The target was a tyrosine specific protein phosphatases domain-containing protein from Euryarchaeota, possibly a single domain of it.

Target sequence: MAKQWDGLLFRRVSLPDYMIGRMYLHPMPGRFEKITQFVNELEQKNIRKIICLTGLEEISRISPDYHALIKKHHDNFHIECFPIPDFGVPDDPEAFLRLARLSSDQVKTGEAVLIHCGMGIGRTGLFGVLLLMVSGLTRKDAEFAIQSAGAGVQTNSQKEFISWAESRMDDLKK

Starting minibinder sequence: MALDTYRGFFEKILSSDNPPELKVSFLEAMLEDFEREGDVESDEEAREFRRRAKEAIERYKKEIQ

Here is the predicted structure of the unmutated complex.
Amino acid sequence: MAKQWDGLLFRRVSLPDYMIGRMYLHPMPGRFEKITQFVNELEQKNIRKIICLTGLEEISRISPDYHALIKKHHDNFHIECFPIPDFGVPDDPEAFLRLARLSSDQVKTGEAVLIHCGMGIGRTGLFGVLLLMVSGLTRKDAEFAIQSAGAGVQTNSQKEFISWAESRMDDLKK
Amino acid sequence: MALDTYRGFFEKILSSDNPPELKVSFLEAMLEDFEREGDVESDEEAREFRRRAKEAIERYKKEIQ
């Protein structure tokens, strides 16, 4: 049985058996802990992909050490940036959906992915729900898994985005 | 508005094995985020959640002593 909570604030999401990788949620790296502590935990968990849902200006305000980390090349992990406004939705919904599909494929095949925003709640929850839905979970089950990890959408526009994504996936099956 | 989401996050902080100093930092930041999301003063359940979180902060601060 996978541990839901695992040091600092790395929150592991419960996944169906066909997704053999791992999915973690976390606040912005270095916001509360030293960035070196975050990197050590990342390496111990063998997490090689970070989905960063915050823009560089927000990162520089909240975690200057993480801002510095992002600028460097790393052999051990990759930071994929897709900024979303705080309490908001993506400007390019189709690109966001494509990122979720790519991330789903990575988790299905055994990779570990960490998703973060500022606090690791709203924007993180939005992407997490989307990732699980494209992975084959119903909206209800995806939302439950993310809520059980202490995250979820925060605004009506974020809820409407999930509804759009659900309908978009139904249309593609026709 | 997203009260259940914040309740879930709150419970993850409480159940974590982090030291009390770090739990206080998480809880204070959580409340700042919660108060920015909406009008806490106009919602009785939101005010109750804020009170509950502040009580947890005070308990952990005493453990630091």
């Amino acid at each position: 049985m996978a541990k839901q909570w695992d040091g600092l604030l790395f929150r592991r999401v419960s996944l169906p058996d066909y997704m053999i990788g791992r999915m973690y949620l976390h606040p912005m790296p270095g916001r509360f802990e030293k960035i070196t502590q975050f990197v050590n935990e990342l390496e111990q968990k063998n997490i090689r992909k970070i989905i960063c849902l915050t823009g560089l200006e927000e990162i520089s305000r909240i975690s200057p050490d993480y801002h510095a980390l992002i600028k460097k090349h790393h052999d051990n992990f990759h930071i994929e940036c897709f900024p979303i406004p705080d309490f908001g939705v993506p400007d390019d919904p189709e690109a966001f959906l494509r990122l979720a599909r790519l991330s789903s494929d990575q988790v299905k095949t055994g990779e570990a992915v960490l998703i973060h925003c500022g606090m690791g709640i709203g924007r993180t929850g939005l992407f997490g729900v989307l990732l699980l839905m494209v992975s084959g979970l119903t909206r209800k089950d995806a939302e439950f898994a993310i809520q059980s990890a202490g995250a979820g959408v925060q605004t009506n526009s974020q809820k409407e985005f999930i509804s759009w994504a659900e309908s978009r996936m139904d249309d593609l099956k026709k | 508005m997203a009260l259940d989401t914040y309740r879930g996050f709150f419970e993850k902080i409480l159940s974590s094995d982090n030291p009390p100093e770090l739990k206080v930092s998480f809880l204070e930041a959580m409340l700042e985020d919660f108060e920015r999301e909406g009008d806490v003063e106009s919602d009785e359940e939101a005010r109750e959640f804020r009170r509950r979180a502040k009580e947890a902060i005070e308990r952990y601060k005493k453990e630091i002593q």

All structures and outcomes described here were computed, and none was measured experimentally.

## Mutant 1

By the model's reckoning, swapping binder leucine 22 to threonine and aspartate 33 to glutamate, both in helix 2, was a gain for binding. Thr22 traded packing on target Phe32 for a hydrogen bond to target Asp6. Glu33 kept its contacts with target Phe87, Met119 and Gln154, and no longer lay close to the like charge of target Asp86. Either swap may have helped, and both entered the baseline, the best design so far.

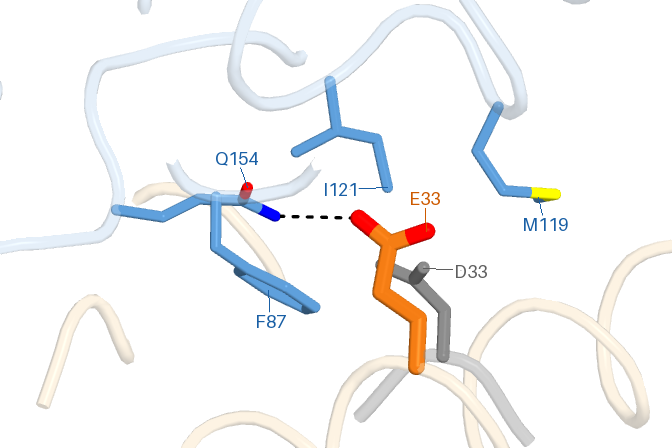
Aspartate 33 to glutamate, with the old side chain gray, the new one orange, and target Phe87, Met119, Ile121 and Gln154 blue. Dashes in these pictures mark polar contacts in a single prediction; the text goes by what most predictions agree on, which may be fewer bonds.

## Mutant 2

Benchmarked against the baseline, the mutant with phenylalanine 9 to methionine (helix 1) and glutamate 33 to glutamine ranked far lower for predicted binding. Met9 retained target Arg11, Ile121 and Gly150 but lost Leu9 and Met119, whereas Gln33 preserved the glutamate's contacts. A flexible chain may have filled this largely nonpolar patch less well than a ring, although the lost charge could also have mattered.

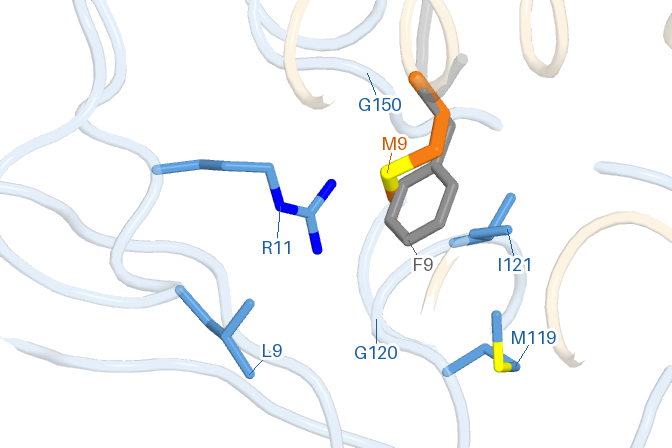
Phenylalanine 9 to methionine, with target Leu9, Arg11, Met119, Ile121 and Gly150.

## Mutant 3

When phenylalanine 9 to arginine was tried with glutamate 37 to glutamine (helix 2), modelled binding dropped steeply. The mutant could not be placed reliably on the target. Arginine would have brought positive charge beside target Arg11 and among nonpolar side chains, a plausible but unisolated cause.

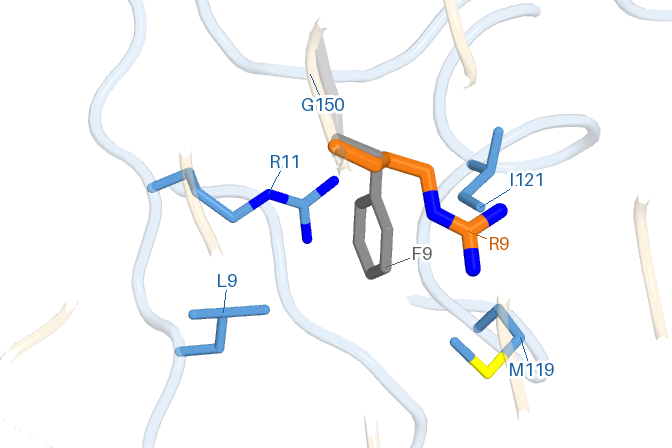
Phenylalanine 9 to arginine, laid onto the earlier pose, with target Leu9, Arg11, Met119 and Ile121.

## Mutant 4

The computed verdict on arginine 36 to leucine, in helix 2, was reduced binding. Arg36 had formed a salt bridge with target Asp86 while resting against target Phe87. Leucine kept only the ring contact, suggesting that nonpolar packing could not replace the charge pair.

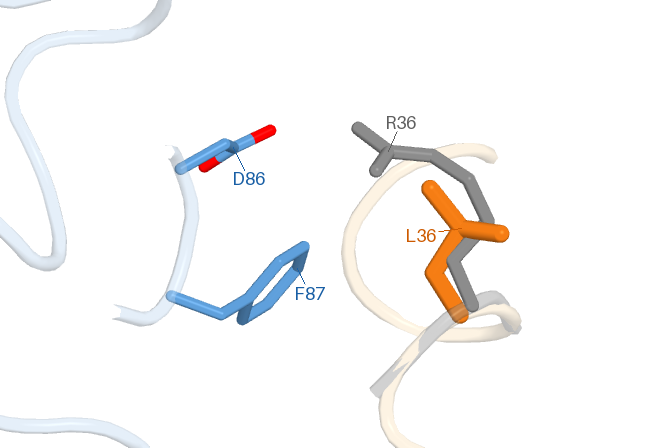
Arginine 36 to leucine, with target Asp86 and Phe87.

## Mutant 5

The binder was changed by swapping glutamate 33 to threonine, and severe impairment of predicted binding followed. Glu33 had lain against target Phe87 and Met119 and hydrogen-bonded to Gln154, but threonine only grazed them. This lone swap established the position's importance, and the short, branched side chain probably lacked the necessary reach.

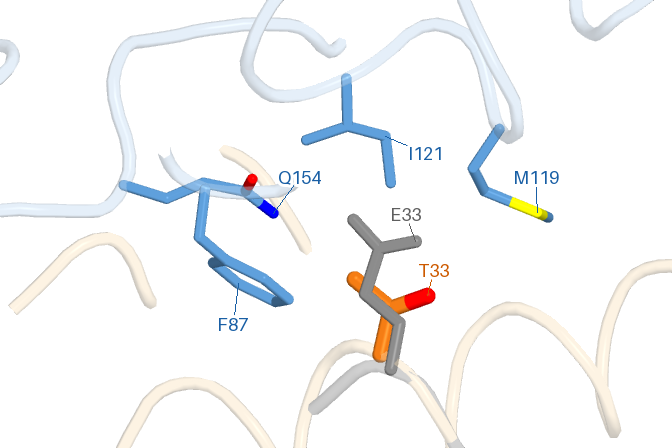
Glutamate 33 to threonine, with target Phe87, Met119, Ile121 and Gln154.

## Mutant 6

In the model's view, threonine 5 to asparagine with isoleucine 13 to phenylalanine, both in helix 1, was a large loss for binding. Asn5 exchanged packing on target Ala151 and Gly152 for a hydrogen bond to the target's Val153 backbone, while Phe13 found no lasting partner. Binder Tyr6 lost target Ile121, and binder Phe9 lost target Leu9 and Met119. The new bond apparently did not compensate for this looser packing.

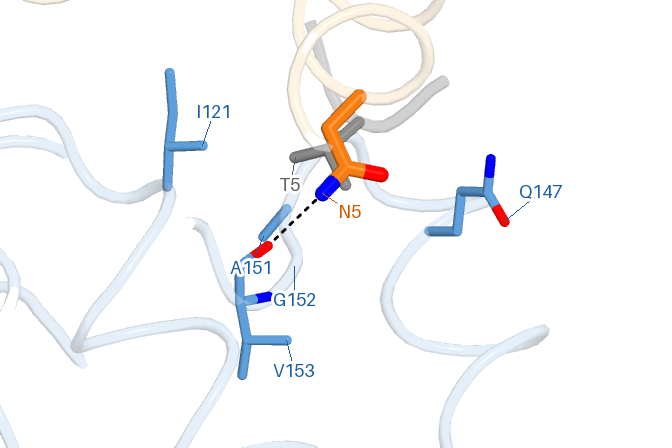
Threonine 5 to asparagine, with target Ala151, Gly152 and Val153.

## Mutant 7

Compared with the baseline, the mutant carrying isoleucine 13 to tyrosine and threonine 22 to isoleucine ranked far lower for computed binding. Tyr13 settled against target Leu9, which Ile13 had only brushed, but binder Phe9 lost that residue and target Gly150. Ile22, lacking a hydroxyl, gave up the hydrogen bond to target Asp6. Both aromatic swaps at position 13 thus coincided with disturbed Phe9 packing, hinting at crowding, though neither was tested alone.

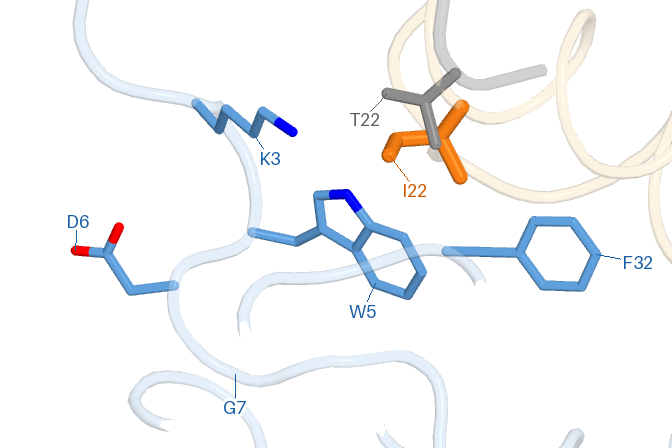
Threonine 22 to isoleucine, with target Trp5, Asp6 and Phe32.

## Mutant 8

With proline 19 to phenylalanine (the loop between the helices) and phenylalanine 26 to leucine (helix 2), binding dropped, per the model. Phe19 kept the proline's contact with target Asp6 and added Lys3. Leu26 retained target Phe32 but lost Gly7 and Leu9. Either that lost packing or the removal of a loop-stiffening proline could have been responsible.

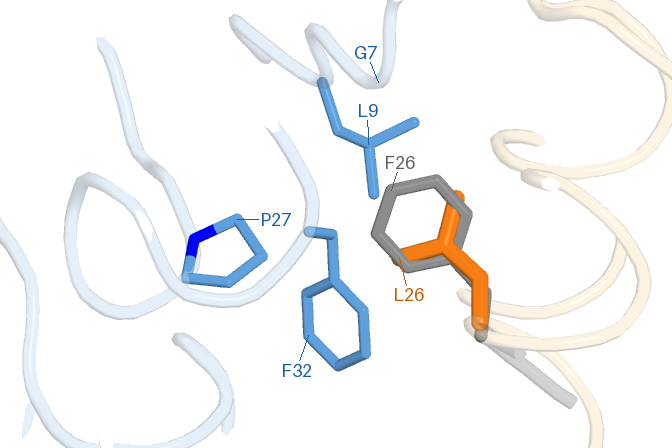
Phenylalanine 26 to leucine, with target Gly7, Leu9, Pro27 and Phe32.

## Mutant 9

The verdict on alanine 29 to threonine with glutamate 33 to glutamine, both in helix 2, was greatly reduced predicted binding. Thr29 still met target Phe32 and Met119, but Gln33 kept only Phe87, losing Met119 and the Gln154 hydrogen bond. Because glutamine had held those contacts in mutant 2, the bulkier Thr29 may have nudged the helix away.

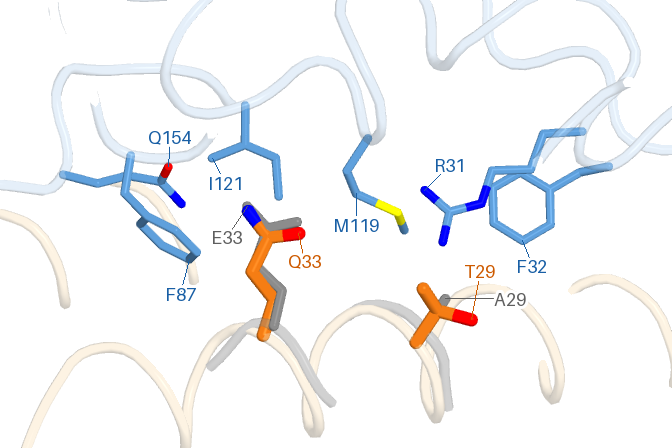
Glutamate 33 to glutamine and alanine 29 to threonine, with target Phe32, Phe87, Met119 and Gln154.

## Mutant 10

The binder received aspartate 4 to arginine (helix 1) and phenylalanine 26 to threonine, and modelled binding was impaired. Asp4 had scarcely reached target Gln147, whereas Arg4 hydrogen-bonded to the backbone of Gln147 and Ser148. Thr26 retained target Phe32 but lost Gly7 and Leu9. The binder also adopted a different pose, which made either swap's contribution hard to judge.

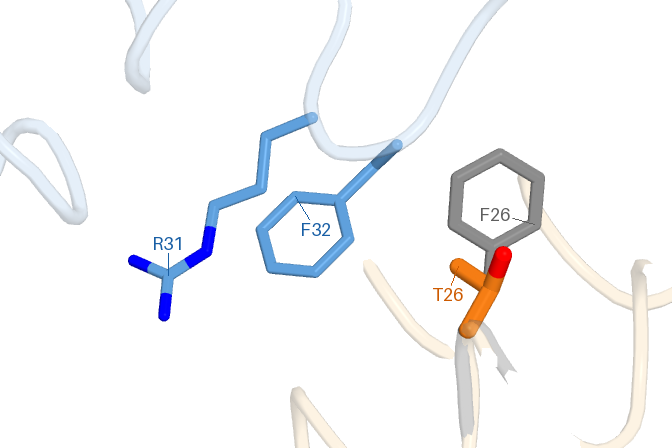
Phenylalanine 26 to threonine, with the old binder laid onto the new pose beside target Arg31 and Phe32.

## Mutant 11

As the model saw it, arginine 36 to serine was a loss for binding. Serine made no salt bridge with target Asp86 and hardly reached Phe87. Since both leucine and serine fell short here, the charge pair was probably arginine's main contribution.

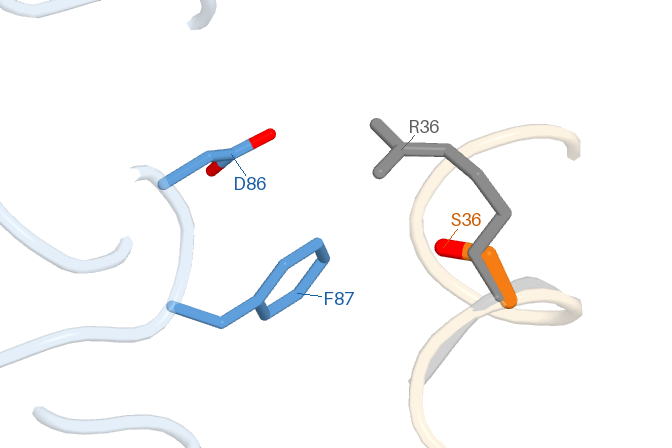
Arginine 36 to serine, with target Asp86 and Phe87.

## Mutant 12

Set against the baseline, the phenylalanine 26 to valine mutant ranked higher for predicted binding. Valine lost target Gly7 but held both Leu9 and Phe32, whereas leucine and threonine, in their double mutants, had held only Phe32. Binder Thr22 gained target Leu9 and binder Asn18 gained target Leu8, although Phe9 lost target Leu9 and Glu33 approached the like charge of target Asp86. A compact nonpolar side chain may have let the surfaces settle together. Val26 was carried forward.

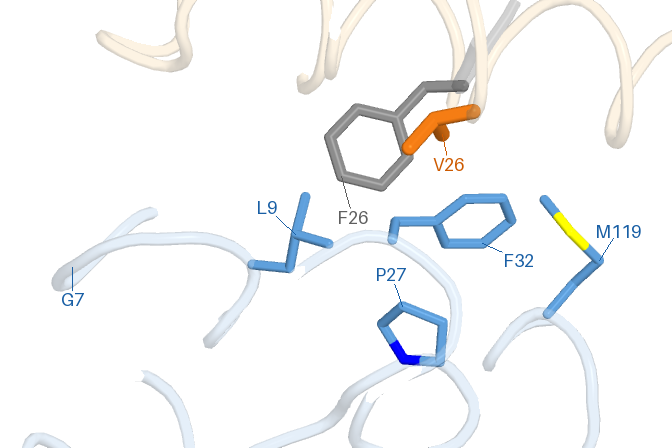
Phenylalanine 26 to valine, with target Gly7, Leu9, Phe32 and Met119.

## Mutant 13

Threonine 5 to alanine was tried, and computed binding held roughly steady. Alanine sat against target Ala151 and Gly152 just as threonine had, suggesting that a small side chain sufficed and the hydroxyl was dispensable. The baseline kept Thr5.

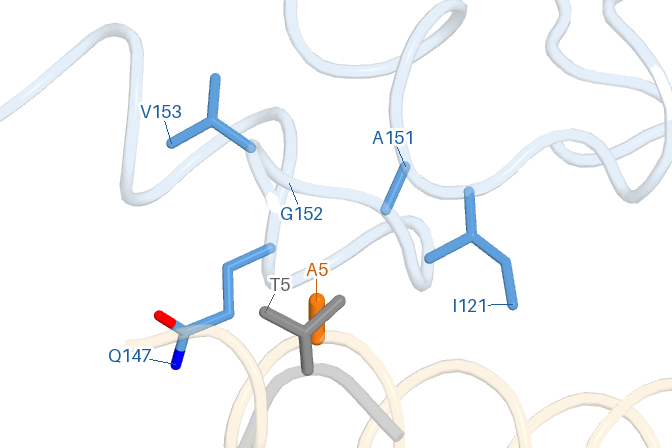
Threonine 5 to alanine, with target Ala151 and Gly152.

## Mutant 14

The model's verdict on glycine 8 to asparagine, in helix 1, was improved binding. Gly8 had only skimmed target Gly150, whereas Asn8 hydrogen-bonded to the backbone of target Gln147 and leaned on Ser148. The amide appeared well suited to this exposed backbone, and replacing glycine may also have steadied the binder's helix. Although binder Lys12 and Asn18 lost hydrogen bonds to the target backbone, Asn8 joined the baseline.

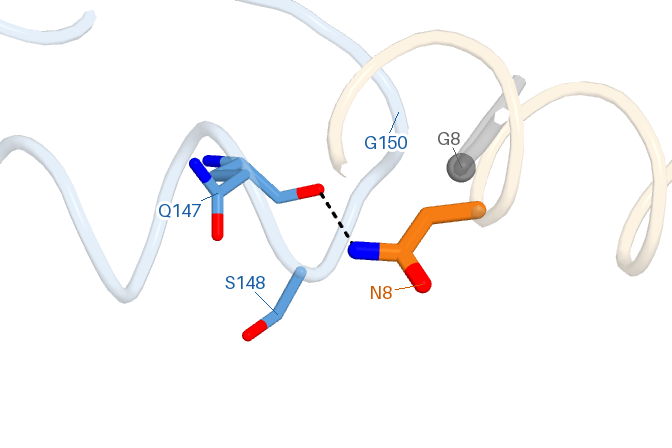
Glycine 8 to asparagine, with target Gln147, Ser148 and Gly150.

## Mutant 15

The binder's connecting loop was changed by swapping asparagine 18 to glutamine, with no net effect on predicted binding. Where Asn18 had made only glancing contact, the longer Gln18 hydrogen-bonded to the target's Leu8 backbone and lay against Leu8 and Leu9. Binder Val26 lost target Leu9, possibly cancelling the benefit. The swap was not kept.

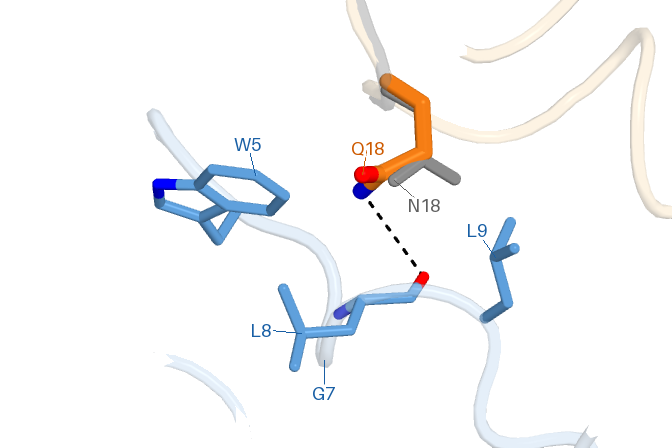
Asparagine 18 to glutamine, with target Trp5, Gly7, Leu8 and Leu9.

## Mutant 16

By the model's account, glutamate 37 to valine made little difference to binding. Both side chains rested against target Gln154, so this contact in helix 2 did not appear to require a charge. The baseline retained Glu37.

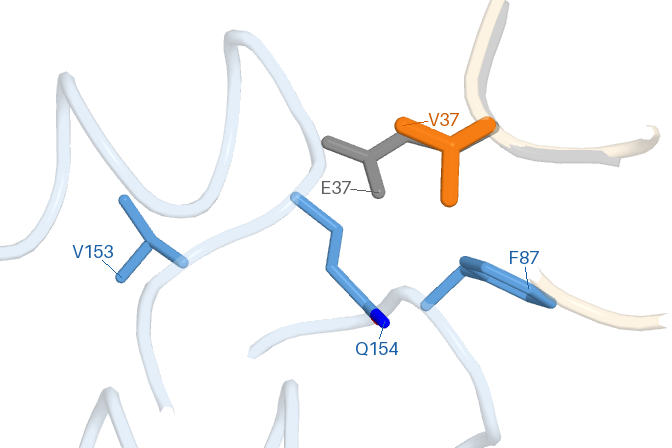
Glutamate 37 to valine, with target Phe87, Val153 and Gln154.

## Mutant 17

Relative to the baseline, the mutant with asparagine 8 to threonine and methionine 30 to arginine (helix 2) ranked far lower for modelled binding. Thr8 hydrogen-bonded to target Gln147 but exchanged Ser148 for Gly150. Met30 had been at the fringe of target Met119, whereas Arg30 pressed against Met119 and Ile121. Binder Tyr6 lost both target Ile121 and its hydrogen bond to Gln154. The long, charged arginine may have displaced it, though the swaps were not separated.

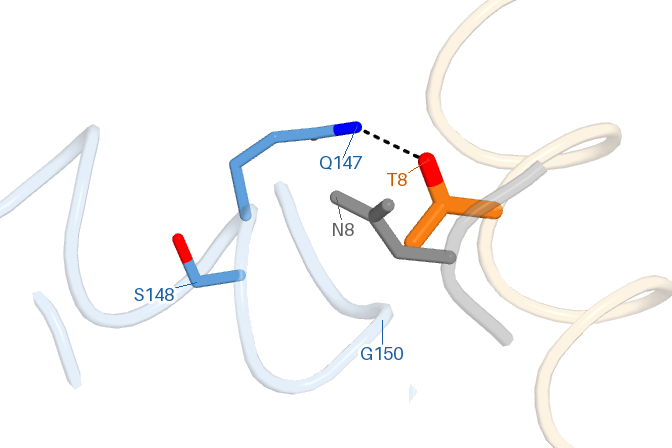
Asparagine 8 to threonine, with target Gln147, Ser148 and Gly150.

## Mutant 18

When threonine 5 to leucine was tried, predicted binding fell. Leucine extended the contact from target Ala151 to Ile121, Gly152 and Gln154, but binder Asp4, Asn8 and Phe9 lost their packing on target Gln147, Ser148 and Gly150, respectively. Given that alanine had been tolerated, the extra bulk probably propped helix 1 away from its other partners.

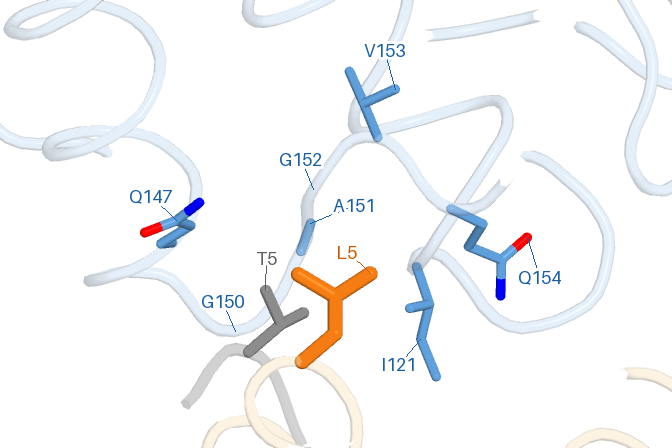
Threonine 5 to leucine, with target Ile121, Ala151, Gly152 and Gln154.

## Final design

The best design was mutant 14, which carried glycine 8 to asparagine, leucine 22 to threonine, phenylalanine 26 to valine and aspartate 33 to glutamate. It ranked far above the starting design for predicted binding, and its interface was modelled with confidence.

Final sequence: MALDTYRNFFEKILSSDNPPETKVSVLEAMLEEFEREGDVESDEEAREFRRRAKEAIERYKKEIQ

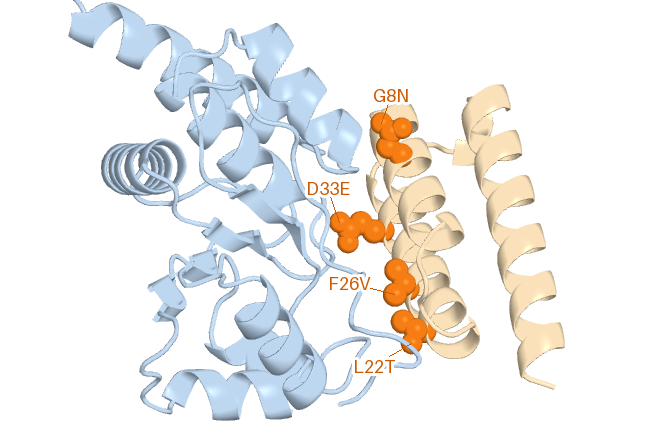
The final complex, with the target pale blue, the binder pale orange and the side chains that differ from the start shown as orange spheres.

## What the predictions favored

In helix 2, the predictions favored a long, acidic glutamate at binder position 33, spanning target Phe87, Met119 and Gln154, and arginine at 36, paired with target Asp86. They also favored compact valine at 26, against target Leu9 and Phe32. Single swaps supported each of these choices. Evidence for small alanine at 29 and threonine at 22 came only from paired swaps, and Thr22 made no steady target contact in the final model.

In helix 1, they favored asparagine at 8, bonded to the target's Gln147 backbone, and a small residue at 5, beside target Ala151. The aromatic Phe9 and Tyr6 appeared to anchor this helix around target Ile121, although Phe9 was replaced only in double mutants and Tyr6 never was. Positions 18 and 37 tolerated the swaps tried.

The predictions argued against threonine at 33, loss of the positive charge at 36 and bulk at 5. Less certainly, they disfavored replacing the ring at 9, placing aromatics at 13 or introducing arginine at 30. Extra contacts at one position repeatedly failed to improve predicted binding when neighboring binder residues lost their own.